An aspartate sits on a loop of the target, a DUF2190 domain-containing protein from Geobacteraceae, and both chains of the starting antibody Fv reach for it. Its charged side chain and its backbone each offer hydrogen bonds, while nearby strands present a hydrophobic patch. All structures and binding outcomes here are computed predictions, and none has been measured.

The target sequence: MRPGNRYNYFIQGAIPRYRFVTPGTVDRSVKVAAGATAPLIGVCHDINLADGERGDIVRDAMPEIEYGGTITRGDLLTADAEGRAIAVVDPAAGTTVYYGAIAEVSGVVGDICPTFLAIGKLIGPAV

The starting antibody: VH: EVQLVESGGGLVQPGGSLRLSCATSGYISNFLRVHWVRQAPGKGLEWVASIRPGFDFINYNQRFKGRFTISLDKSKRTAYLQMNSLRAEDTAVYYCASSLGRTLPYWGQGTLVTVSS VL: DIQMTQSPSSLSASVGDRVTITCRASQSIIENNVDDLHWYQQKPGKAPKVLISYASRLQSGVPSRFSGSGSGTDFTLTISSLQPEDFATYYCQHRFGTQYTFGQGTKVEIK

Folding the sequences together gives this model.
């Protein structure tokens, strides 16, 4: 397996290492993903990223992500309010949840674990 | 919309084998978990196995220790349940179901397996 | 392993009655601050369908007479005014680790 490809972005707000990121407000910018409804594009891997600088985002392969809750191997992973990985909860009717990875190993809050980056969305039932 | 169609059920003698198929259609993600769930006549639902196709994360109900095998043919978008050493108590309707989260919102129509002499 | 025990196993009720079905987990099933307990309805000859997810979240298209409550280990499905079309078997479901578990079911019959 290859290490993940890294792509350079403008950083909007400081992003801790091992967090999911979402598109920022301008072209080729990112910010920390702040919840399950944020579209996900990748992970801030092993380096903290400073506000207003440029930094690298891992867009594929198996980066490590900090867990924000209890995760079972094989869970689809979405972002919590701080951009940590949590297991996807089925979306309510009329809503969309974005996922960004599949858990390679089980773990608990605070664990930093390898994941398969797998970006997509889960659309809730029609209203 | 995910659609699931089971096939391969029928009458089989005790000790025999049978392979069930679950054809999936509509948009199928490698991340969709496919399940087999069975229901004996007049009885409740019993989860059998699941697979997440793109990643080969396979899980079994420990009750069936080695008799049943779930698999996937990605090119045909079809999941399988291979059942060996069948017993009368394996007589049931076998459902294919799918999930992305914790619920099972999509189910097929079921296929009947009857194990009798 | 977590066992899911439903009660009663069956009941008979009249149209208009309030019906209550319980599901008890052998240990707490709260995961990540969410009650991971789901209710299904199955009519004879049909596949099950989801009624309520995560203890209390009513699924789209499900009549408002259905409601769910409870937390931790004790959960309740309530039908506030039973209708003829509610004749069915009801199951609770949970996932613990890699294992999916259904309760044994509650059959609701209309008098």
């Amino acid at each position: 397996m290859r290490p993940g490809n890294r792509y350079n972005y403008f950083i909007q707000g400081a992003i801790p290492r091992y967090r999911f990121v979402t598109p920022g407000t301008v072209d080729r910018s990112v910010k920390v993903a702040a919840g399950a409804t944020a579209p996900l594009i990748g992970v801030c891997h092993d380096i903290n990223l400073a506000d207003g600088e440029r930094g690298d985002i891992v867009r594929d392969a198996m980066p490590e992500i900090e867990y924000g809750g209890t995760i079972t191997r094989g869970d689809l992973l979405t972002a919590d309010a701080e951009g940590r990985a949590i297991a996807v909860v089925d979306p309510a009717a009329g809503t969309t949840v974005y996922y960004g990875a599949i858990a390679e190993v089980s773990g608990v809050v605070g664990d930093i674990c390898p994941t398969f980056l797998a970006i997509g969305k889960l659309i809730g039932p029609a209203v | 919309e995910v659609q699931l169609v089971e096939s391969g059920g029928g009458l089989v003698q005790p000790g025999g084998s049978l392979r069930l198929s679950c054809a999936t259609s509509g948009y199928i993600s490698n991340f969709l978990r496919v399940h087999w769930v069975r229901q004996a006549p007049g009885k409740g639902l019993e989860w059998v196995a699941s697979i997440r196709p793109g990643f080969d994360f396979i899980n079994y109900n420990q009750r069936f220790k080695g008799r049943f095998t779930i698999s996937l043919d990605k090119s045909k978008r079809t999941a399988y349940l291979q059942m060996n050493s069948l017993r009368a108590e394996d007589t049931a309707v076998y459902y294919c179901a799918s999930s992305l989260g914790r619920t099972l919102p999509y189910w097929g129509q079921g296929t009947l397996v009857t194990v009798s002499s | 392993d977590i066992q899911m025990t439903q009660s009663p196993s069956s009941l008979s009720a009249s149209v208009g009655d309030r019906v209550t079905i319980t599901c008890r987990a052998s240990q707490s099933i709260i995961e990540n601050n969410v009650d991971d307990l789901h209710w299904y309805q199955q009519k004879p000859g049909k596949a099950p369908k989801v009624l309520i997810s995560y203890a209390s979240r009513l699924q789209s298209g499900v009549p408002s007479r259905f409601s769910g409550s409870g937390s931790g280990t004790d959960f309740t499905l309530t039908i506030s005014s039973l209708q003829p079309e509610d004749f069915a078997t009801y199951y609770c479901q949970h996932r613990f680790g890699t294992q999916y578990t259904f309760g044994q079911g509650t059959k609701v019959e209309i008098k």

Antibody residues are labelled heavy or light, and unlabelled residues belong to the target. Numbering runs sequentially along each chain, without an antibody numbering scheme. Each trial alters the parent sequence, meaning the best design so far.

The first trial swaps heavy Phe57 to Tyr, heavy Gly101 to Gln, heavy Arg102 to Lys and heavy Thr103 to Pro. Affinity is estimated to be higher than at the start, and all four carry forward. In CDR-H3, the glutamine packs against Asp75, Leu76 and Val88 and hydrogen-bonds to the backbone of the latter two, which glycine has no side chain to do. The tyrosine adds a bond to Glu104, the lysine keeps a backbone bond to Asp90, and the proline rests on Asp90 without threonine's hydrogen bonds. Glutamine is a plausible contributor, but no swap is isolated.

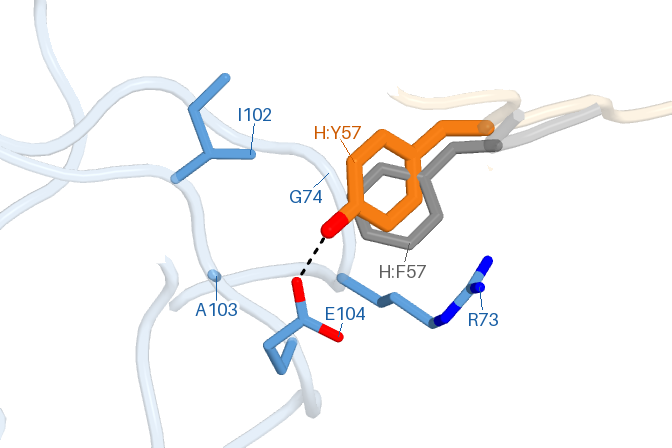
Heavy Phe57 to Tyr near Arg73, Ile102 and Glu104, with the old side chain gray, the new one orange and target residues blue. Throughout, dashed lines are the polar contacts of just the one model drawn; the text follows the consensus of the predictions, so the two can differ.

The second trial swaps light Asn32 to Asp and light Arg95 to Trp. Owing to this pair, the complex is predicted to weaken greatly, so the parent sequence stays. The asparagine bonded to Thr70's backbone and the arginine formed a salt bridge with Asp75. The variant cannot be placed reliably, though removing a positive charge and adding a negative one probably suits this acidic spot poorly.

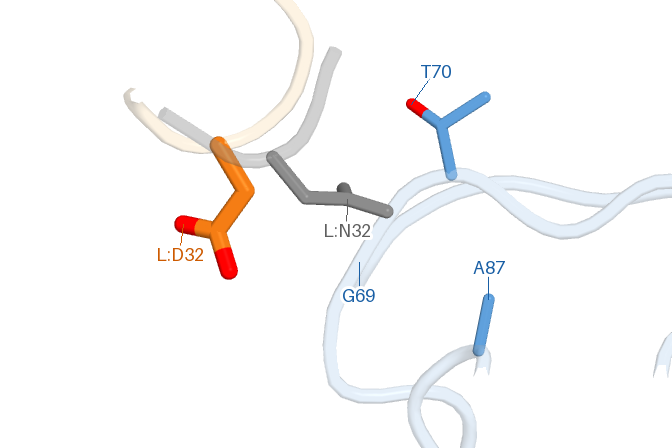
Light Asn32 to Asp, laid onto the parent's pose beside Gly69, Thr70 and Ala87.

The third trial evaluates heavy Leu100 to Val, which helps predicted binding and is kept. Leucine touched Leu76, Asp90, Pro91 and Leu122; valine retains only Asp90 and Leu122, and heavy Gln101 stops packing against Val88. Lost contacts do not explain a gain, but a slightly shorter branched side chain may fit more comfortably.

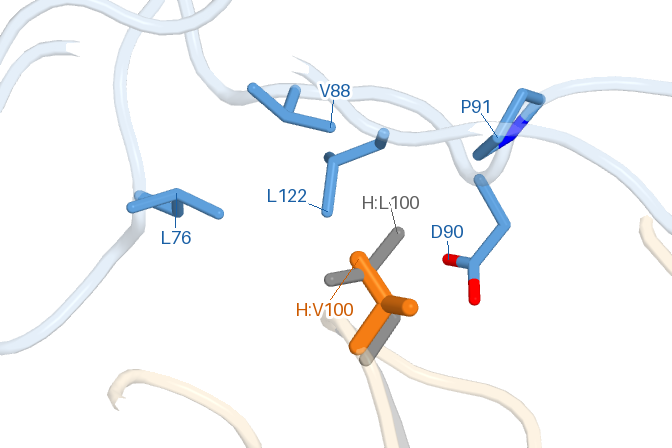
Heavy Leu100 to Val among Leu76, Asp90, Pro91 and Leu122.

The fourth trial combines heavy Phe55 to Leu, heavy Val100 to Ile, heavy Gln101 to Arg and light Tyr54 to Phe. The predicted outcome is a large loss of affinity, and none is kept. No trustworthy pose emerges. The swaps remove a ring that lay against Met62 and Phe116, the glutamine that bonded to target backbone and a hydroxyl beside Asp90, any of which could matter.

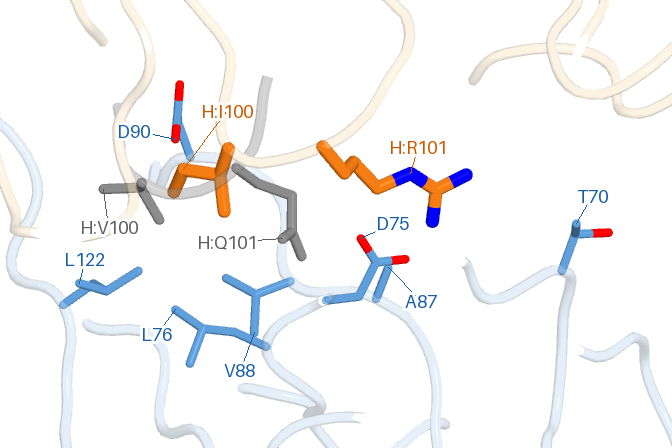
Heavy Gln101 to Arg and heavy Val100 to Ile near Leu76, Val88 and Asp90.

The fifth trial swaps heavy Phe55 to Tyr, heavy Gln101 to Thr, heavy Pro103 to Ile and light Arg95 to Asn. Modelled engagement with the target fades sharply, and the parent sequence stands. Threonine bonds to Asp90, but the bonds to Leu76 and Val88 disappear, as does the Asp75 salt bridge. New light-chain contacts with Thr72 apparently cannot compensate.

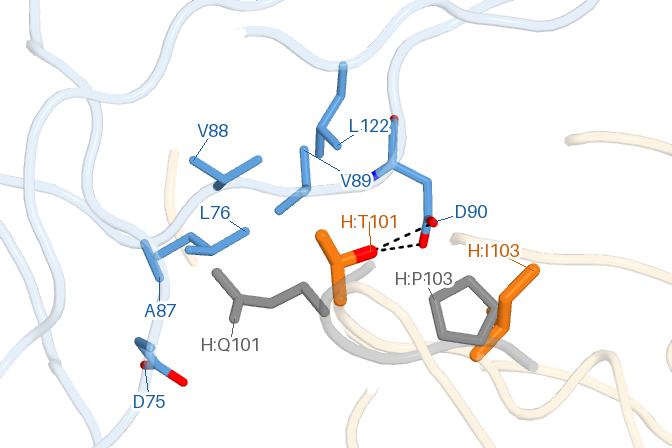
Heavy Gln101 to Thr and heavy Pro103 to Ile near Leu76, Val88 and Asp90.

The sixth trial returns heavy Tyr57 to Phe and swaps light Thr98 to Asn. Estimated affinity is higher than the parent's, and both carry forward. Threonine only grazed Thr72, whereas asparagine's amide bonds to the backbone of Arg73. Phenylalanine gives up Ile102 and the Glu104 bond, but heavy Phe55 now packs against both residues, and heavy Tyr27 gains a bond to Lys121's backbone. Either swap could be responsible.

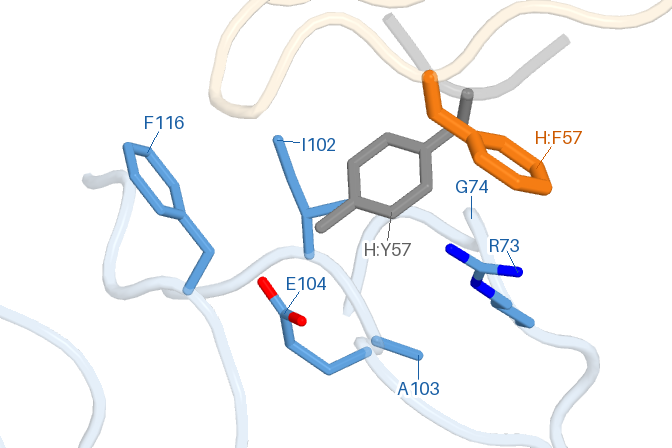
Heavy Tyr57 to Phe beside Arg73, Gly74, Ile102 and Glu104.

With heavy Val34 to Ile and heavy Phe57 to Tyr in the seventh trial, the complex is predicted to weaken, and both are dropped. Heavy position 34 has no lasting target contact either way. Tyrosine recovers its Glu104 bond, while heavy Phe55 loses Glu104 and heavy Tyr27 loses its Lys121 bond, possibly a poor exchange.

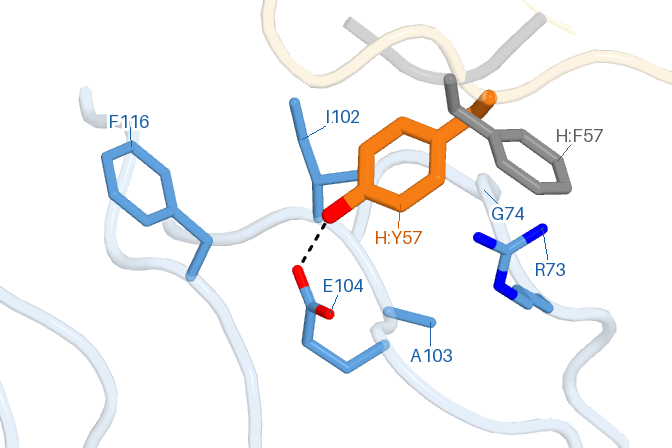
Heavy Phe57 to Tyr beside Arg73, Ile102 and Glu104.

The eighth trial tests heavy Pro53 to Arg with light Glu31 to Asp, which hurts computed binding and is set aside. Proline skimmed Ile102, and arginine finds no stable partner. The shorter acid no longer sits close to the like-charged Asp75, but hardly reaches Thr70, and light Ser60 slips off Pro125. These contacts explain little; proline may help shape CDR-H2.

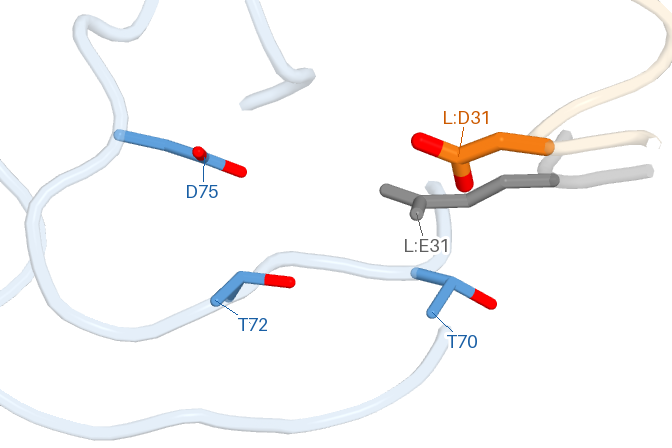
Light Glu31 to Asp near Thr70, Thr72 and Asp75.

For the ninth trial, heavy Gly54 to Thr and heavy Pro103 to Arg, the prediction is a large loss of affinity, leaving the parent sequence in place. Locally both look attractive: threonine packs against Ile102 and Phe116, and arginine forms a salt bridge with Asp90. Yet CDR-H1 loses its bonds to Lys121 and Tyr99, and heavy Arg52 leaves Leu76. Glycine and proline have unusual backbone preferences, so replacing them may distort the loops.

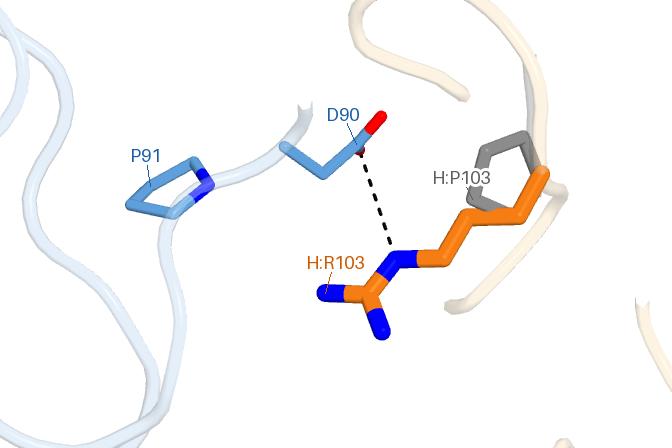
Heavy Pro103 to Arg beside Asp90 and Pro91.

In the tenth trial, heavy Tyr27 to Val and light Ser60 to Arg, engagement is expected to fade, and neither is kept. Valine forfeits the tyrosine's Lys121 bond and its packing against Ile123, and nearby heavy Ser29 loses its Tyr99 bond. Arginine preserves serine's bond to the Ala126 backbone and adds packing there, seemingly too little in return.

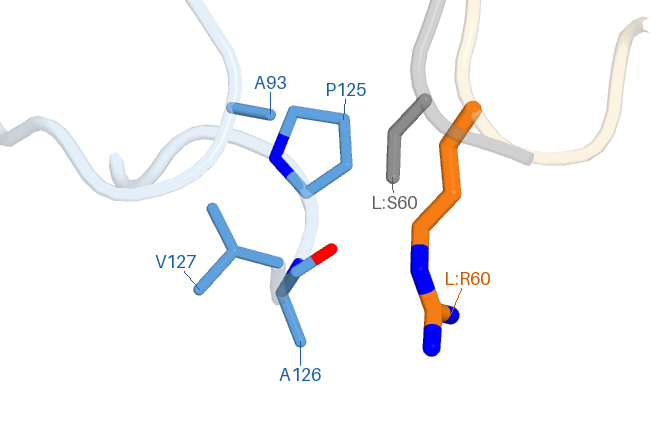
Light Ser60 to Arg beside Pro125, Ala126 and Val127.

The eleventh trial swaps heavy Gln101 to Leu, light Asn32 to Glu, light Ser60 to Asp and light Arg95 to Ala. Affinity is estimated to be far below that of the parent sequence, which stays. Without a dependable pose, only chemistry offers clues: leucine's side chain cannot hydrogen-bond, alanine cannot pair with Asp75, and the added acids may be repelled by the target's own.

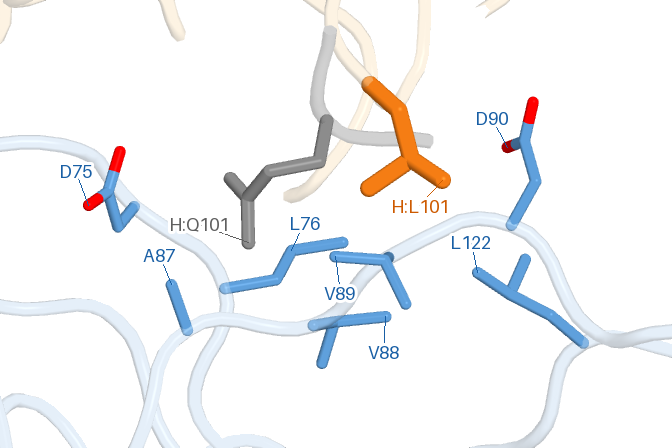
Heavy Gln101 to Leu near Asp75, Leu76 and Val88.

The twelfth trial makes heavy Phe57 to Tyr alone. Owing to this swap, the modelled complex weakens, so phenylalanine remains. The Glu104 bond returns and heavy Arg33 gains a salt bridge with Asp75, but the ring leaves Arg73 and CDR-H1 loses its Lys121 and Tyr99 bonds. Accommodating the hydroxyl may shift the wider interface, and it may have been only a passenger in the first trial.

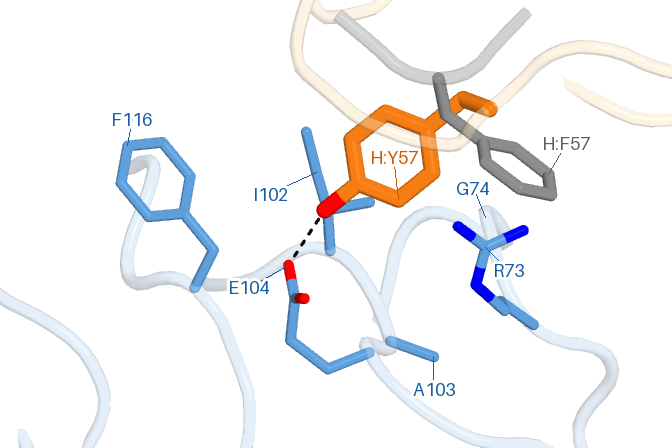
Heavy Phe57 to Tyr near Arg73, Gly74 and Glu104.

The thirteenth trial evaluates heavy Gly54 to Gln, heavy Val100 to Ala, light Tyr54 to Val and light Asn98 to Leu, which together badly hurt predicted binding and are discarded. The new alanine and valine both lose touch with Asp90, and leucine trades the Arg73 backbone bond for packing against Thr72. Glutamine meets Ile102, but the CDR-H1 bonds vanish again. The blame cannot be divided.

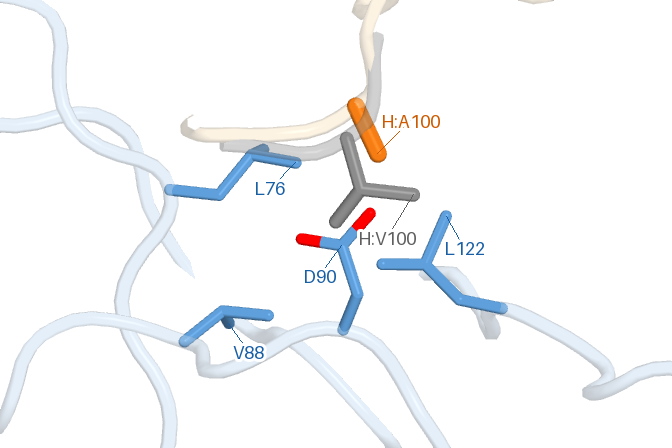
Heavy Val100 to Ala near Asp90 and Leu122.

The fourteenth trial pairs heavy Phe57 to Glu with light Asn98 to Gln. The predicted outcome is a loss of affinity, and the parent sequence holds. Glutamine keeps the Arg73 backbone bond and adds contact with Thr72, while glutamate touches only Gly74. Losing the ring against Arg73 seems the likelier cost, though it is not tested separately.

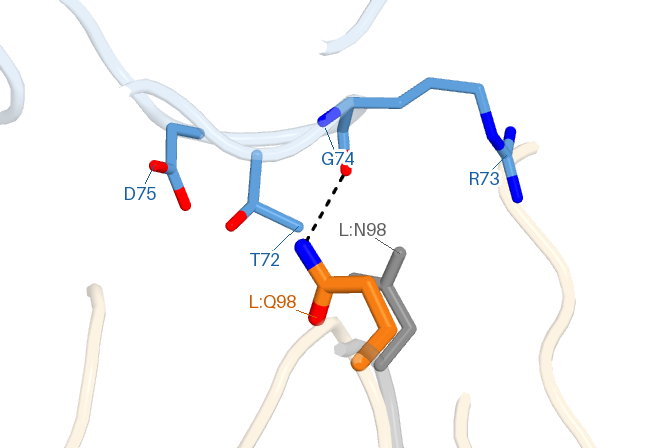
Light Asn98 to Gln beside Thr72 and Arg73.

In the fifteenth trial, light Tyr54 to Trp, computed engagement falls steeply, so tyrosine stays. Tryptophan still lies against Val89 but neither packs against Asp90 nor bonds to it. This single swap suggests that a well-placed hydroxyl matters more than ring size, consistent with the earlier variants carrying phenylalanine or valine here.

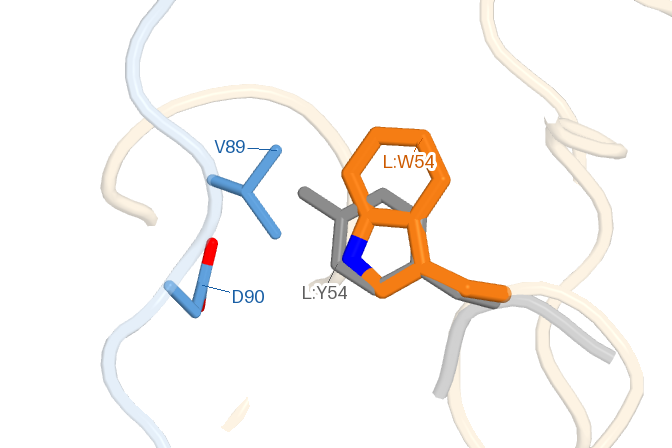
Light Tyr54 to Trp beside Val89 and Asp90.

The sixteenth trial swaps light Glu31 to Lys and light Asn32 to Thr. Estimated affinity is far lower than the parent's, and neither is adopted. Lysine removes the like-charge pairing with Asp75 but makes no steady contact, and threonine loses the bond to Thr70's backbone. Heavy Arg52 also leaves Leu76 and Ile102. Any relief of repulsion appears to be outweighed.

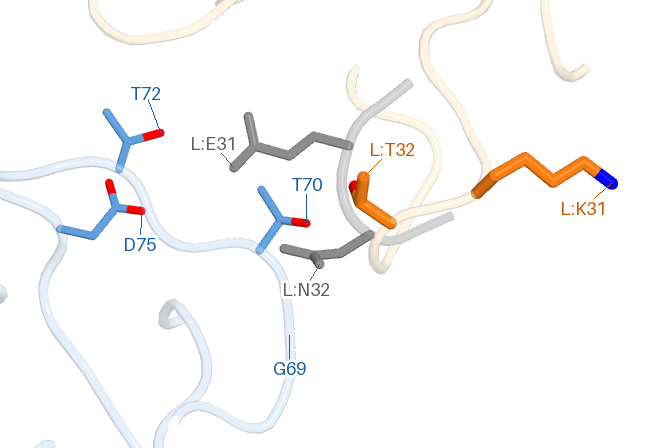
Light Asn32 to Thr and light Glu31 to Lys near Thr70 and Asp75.

The best design overall comes from the sixth trial and is predicted to bind far better than the start. It carries heavy Leu100 to Val, heavy Gly101 to Gln, heavy Arg102 to Lys, heavy Thr103 to Pro and light Thr98 to Asn.

Its sequence: VH: EVQLVESGGGLVQPGGSLRLSCATSGYISNFLRVHWVRQAPGKGLEWVASIRPGFDFINYNQRFKGRFTISLDKSKRTAYLQMNSLRAEDTAVYYCASSVQKPLPYWGQGTLVTVSS VL: DIQMTQSPSSLSASVGDRVTITCRASQSIIENNVDDLHWYQQKPGKAPKVLISYASRLQSGVPSRFSGSGSGTDFTLTISSLQPEDFATYYCQHRFGNQYTFGQGTKVEIK

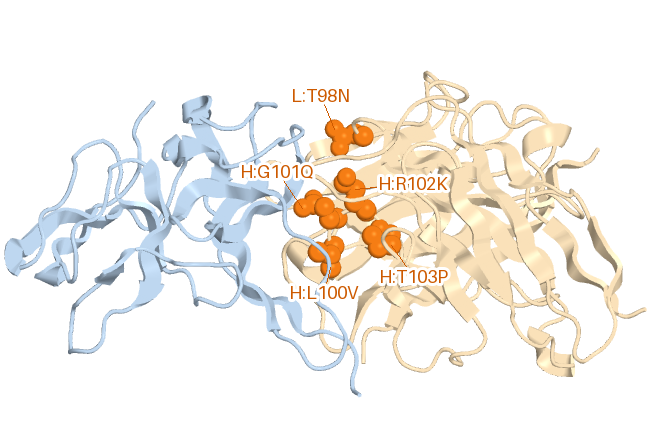
The whole final complex, with the target pale blue, the antibody pale orange and side chains that differ from the start as orange spheres.

The predictions favor a binder that surrounds Asp90, with a hydrogen-bonding tyrosine at light 54, a compact valine at heavy 100 and proline at heavy 103. They also favor amide side chains that reach target backbone: heavy Gln101 for Leu76 and Val88, light Asn32 for Thr70 and light Asn98 for Arg73. Light Arg95 supplies the positive partner for Asp75. Aromatic rings cover much of the rest, with heavy Phe31 and heavy Phe55 around Ile102, heavy Phe57 against Arg73 and heavy Tyr27 against Ile123.

Single swaps support the choices at light 54, heavy 57 and heavy 100; the others rest on grouped swaps or modelled contacts alone. On that evidence, the predictions argue against adding acids, replacing loop glycines and prolines with long or branched side chains at heavy 53, 54 and 103, or gaining a new hydrogen bond or salt bridge at the expense of contacts already in place.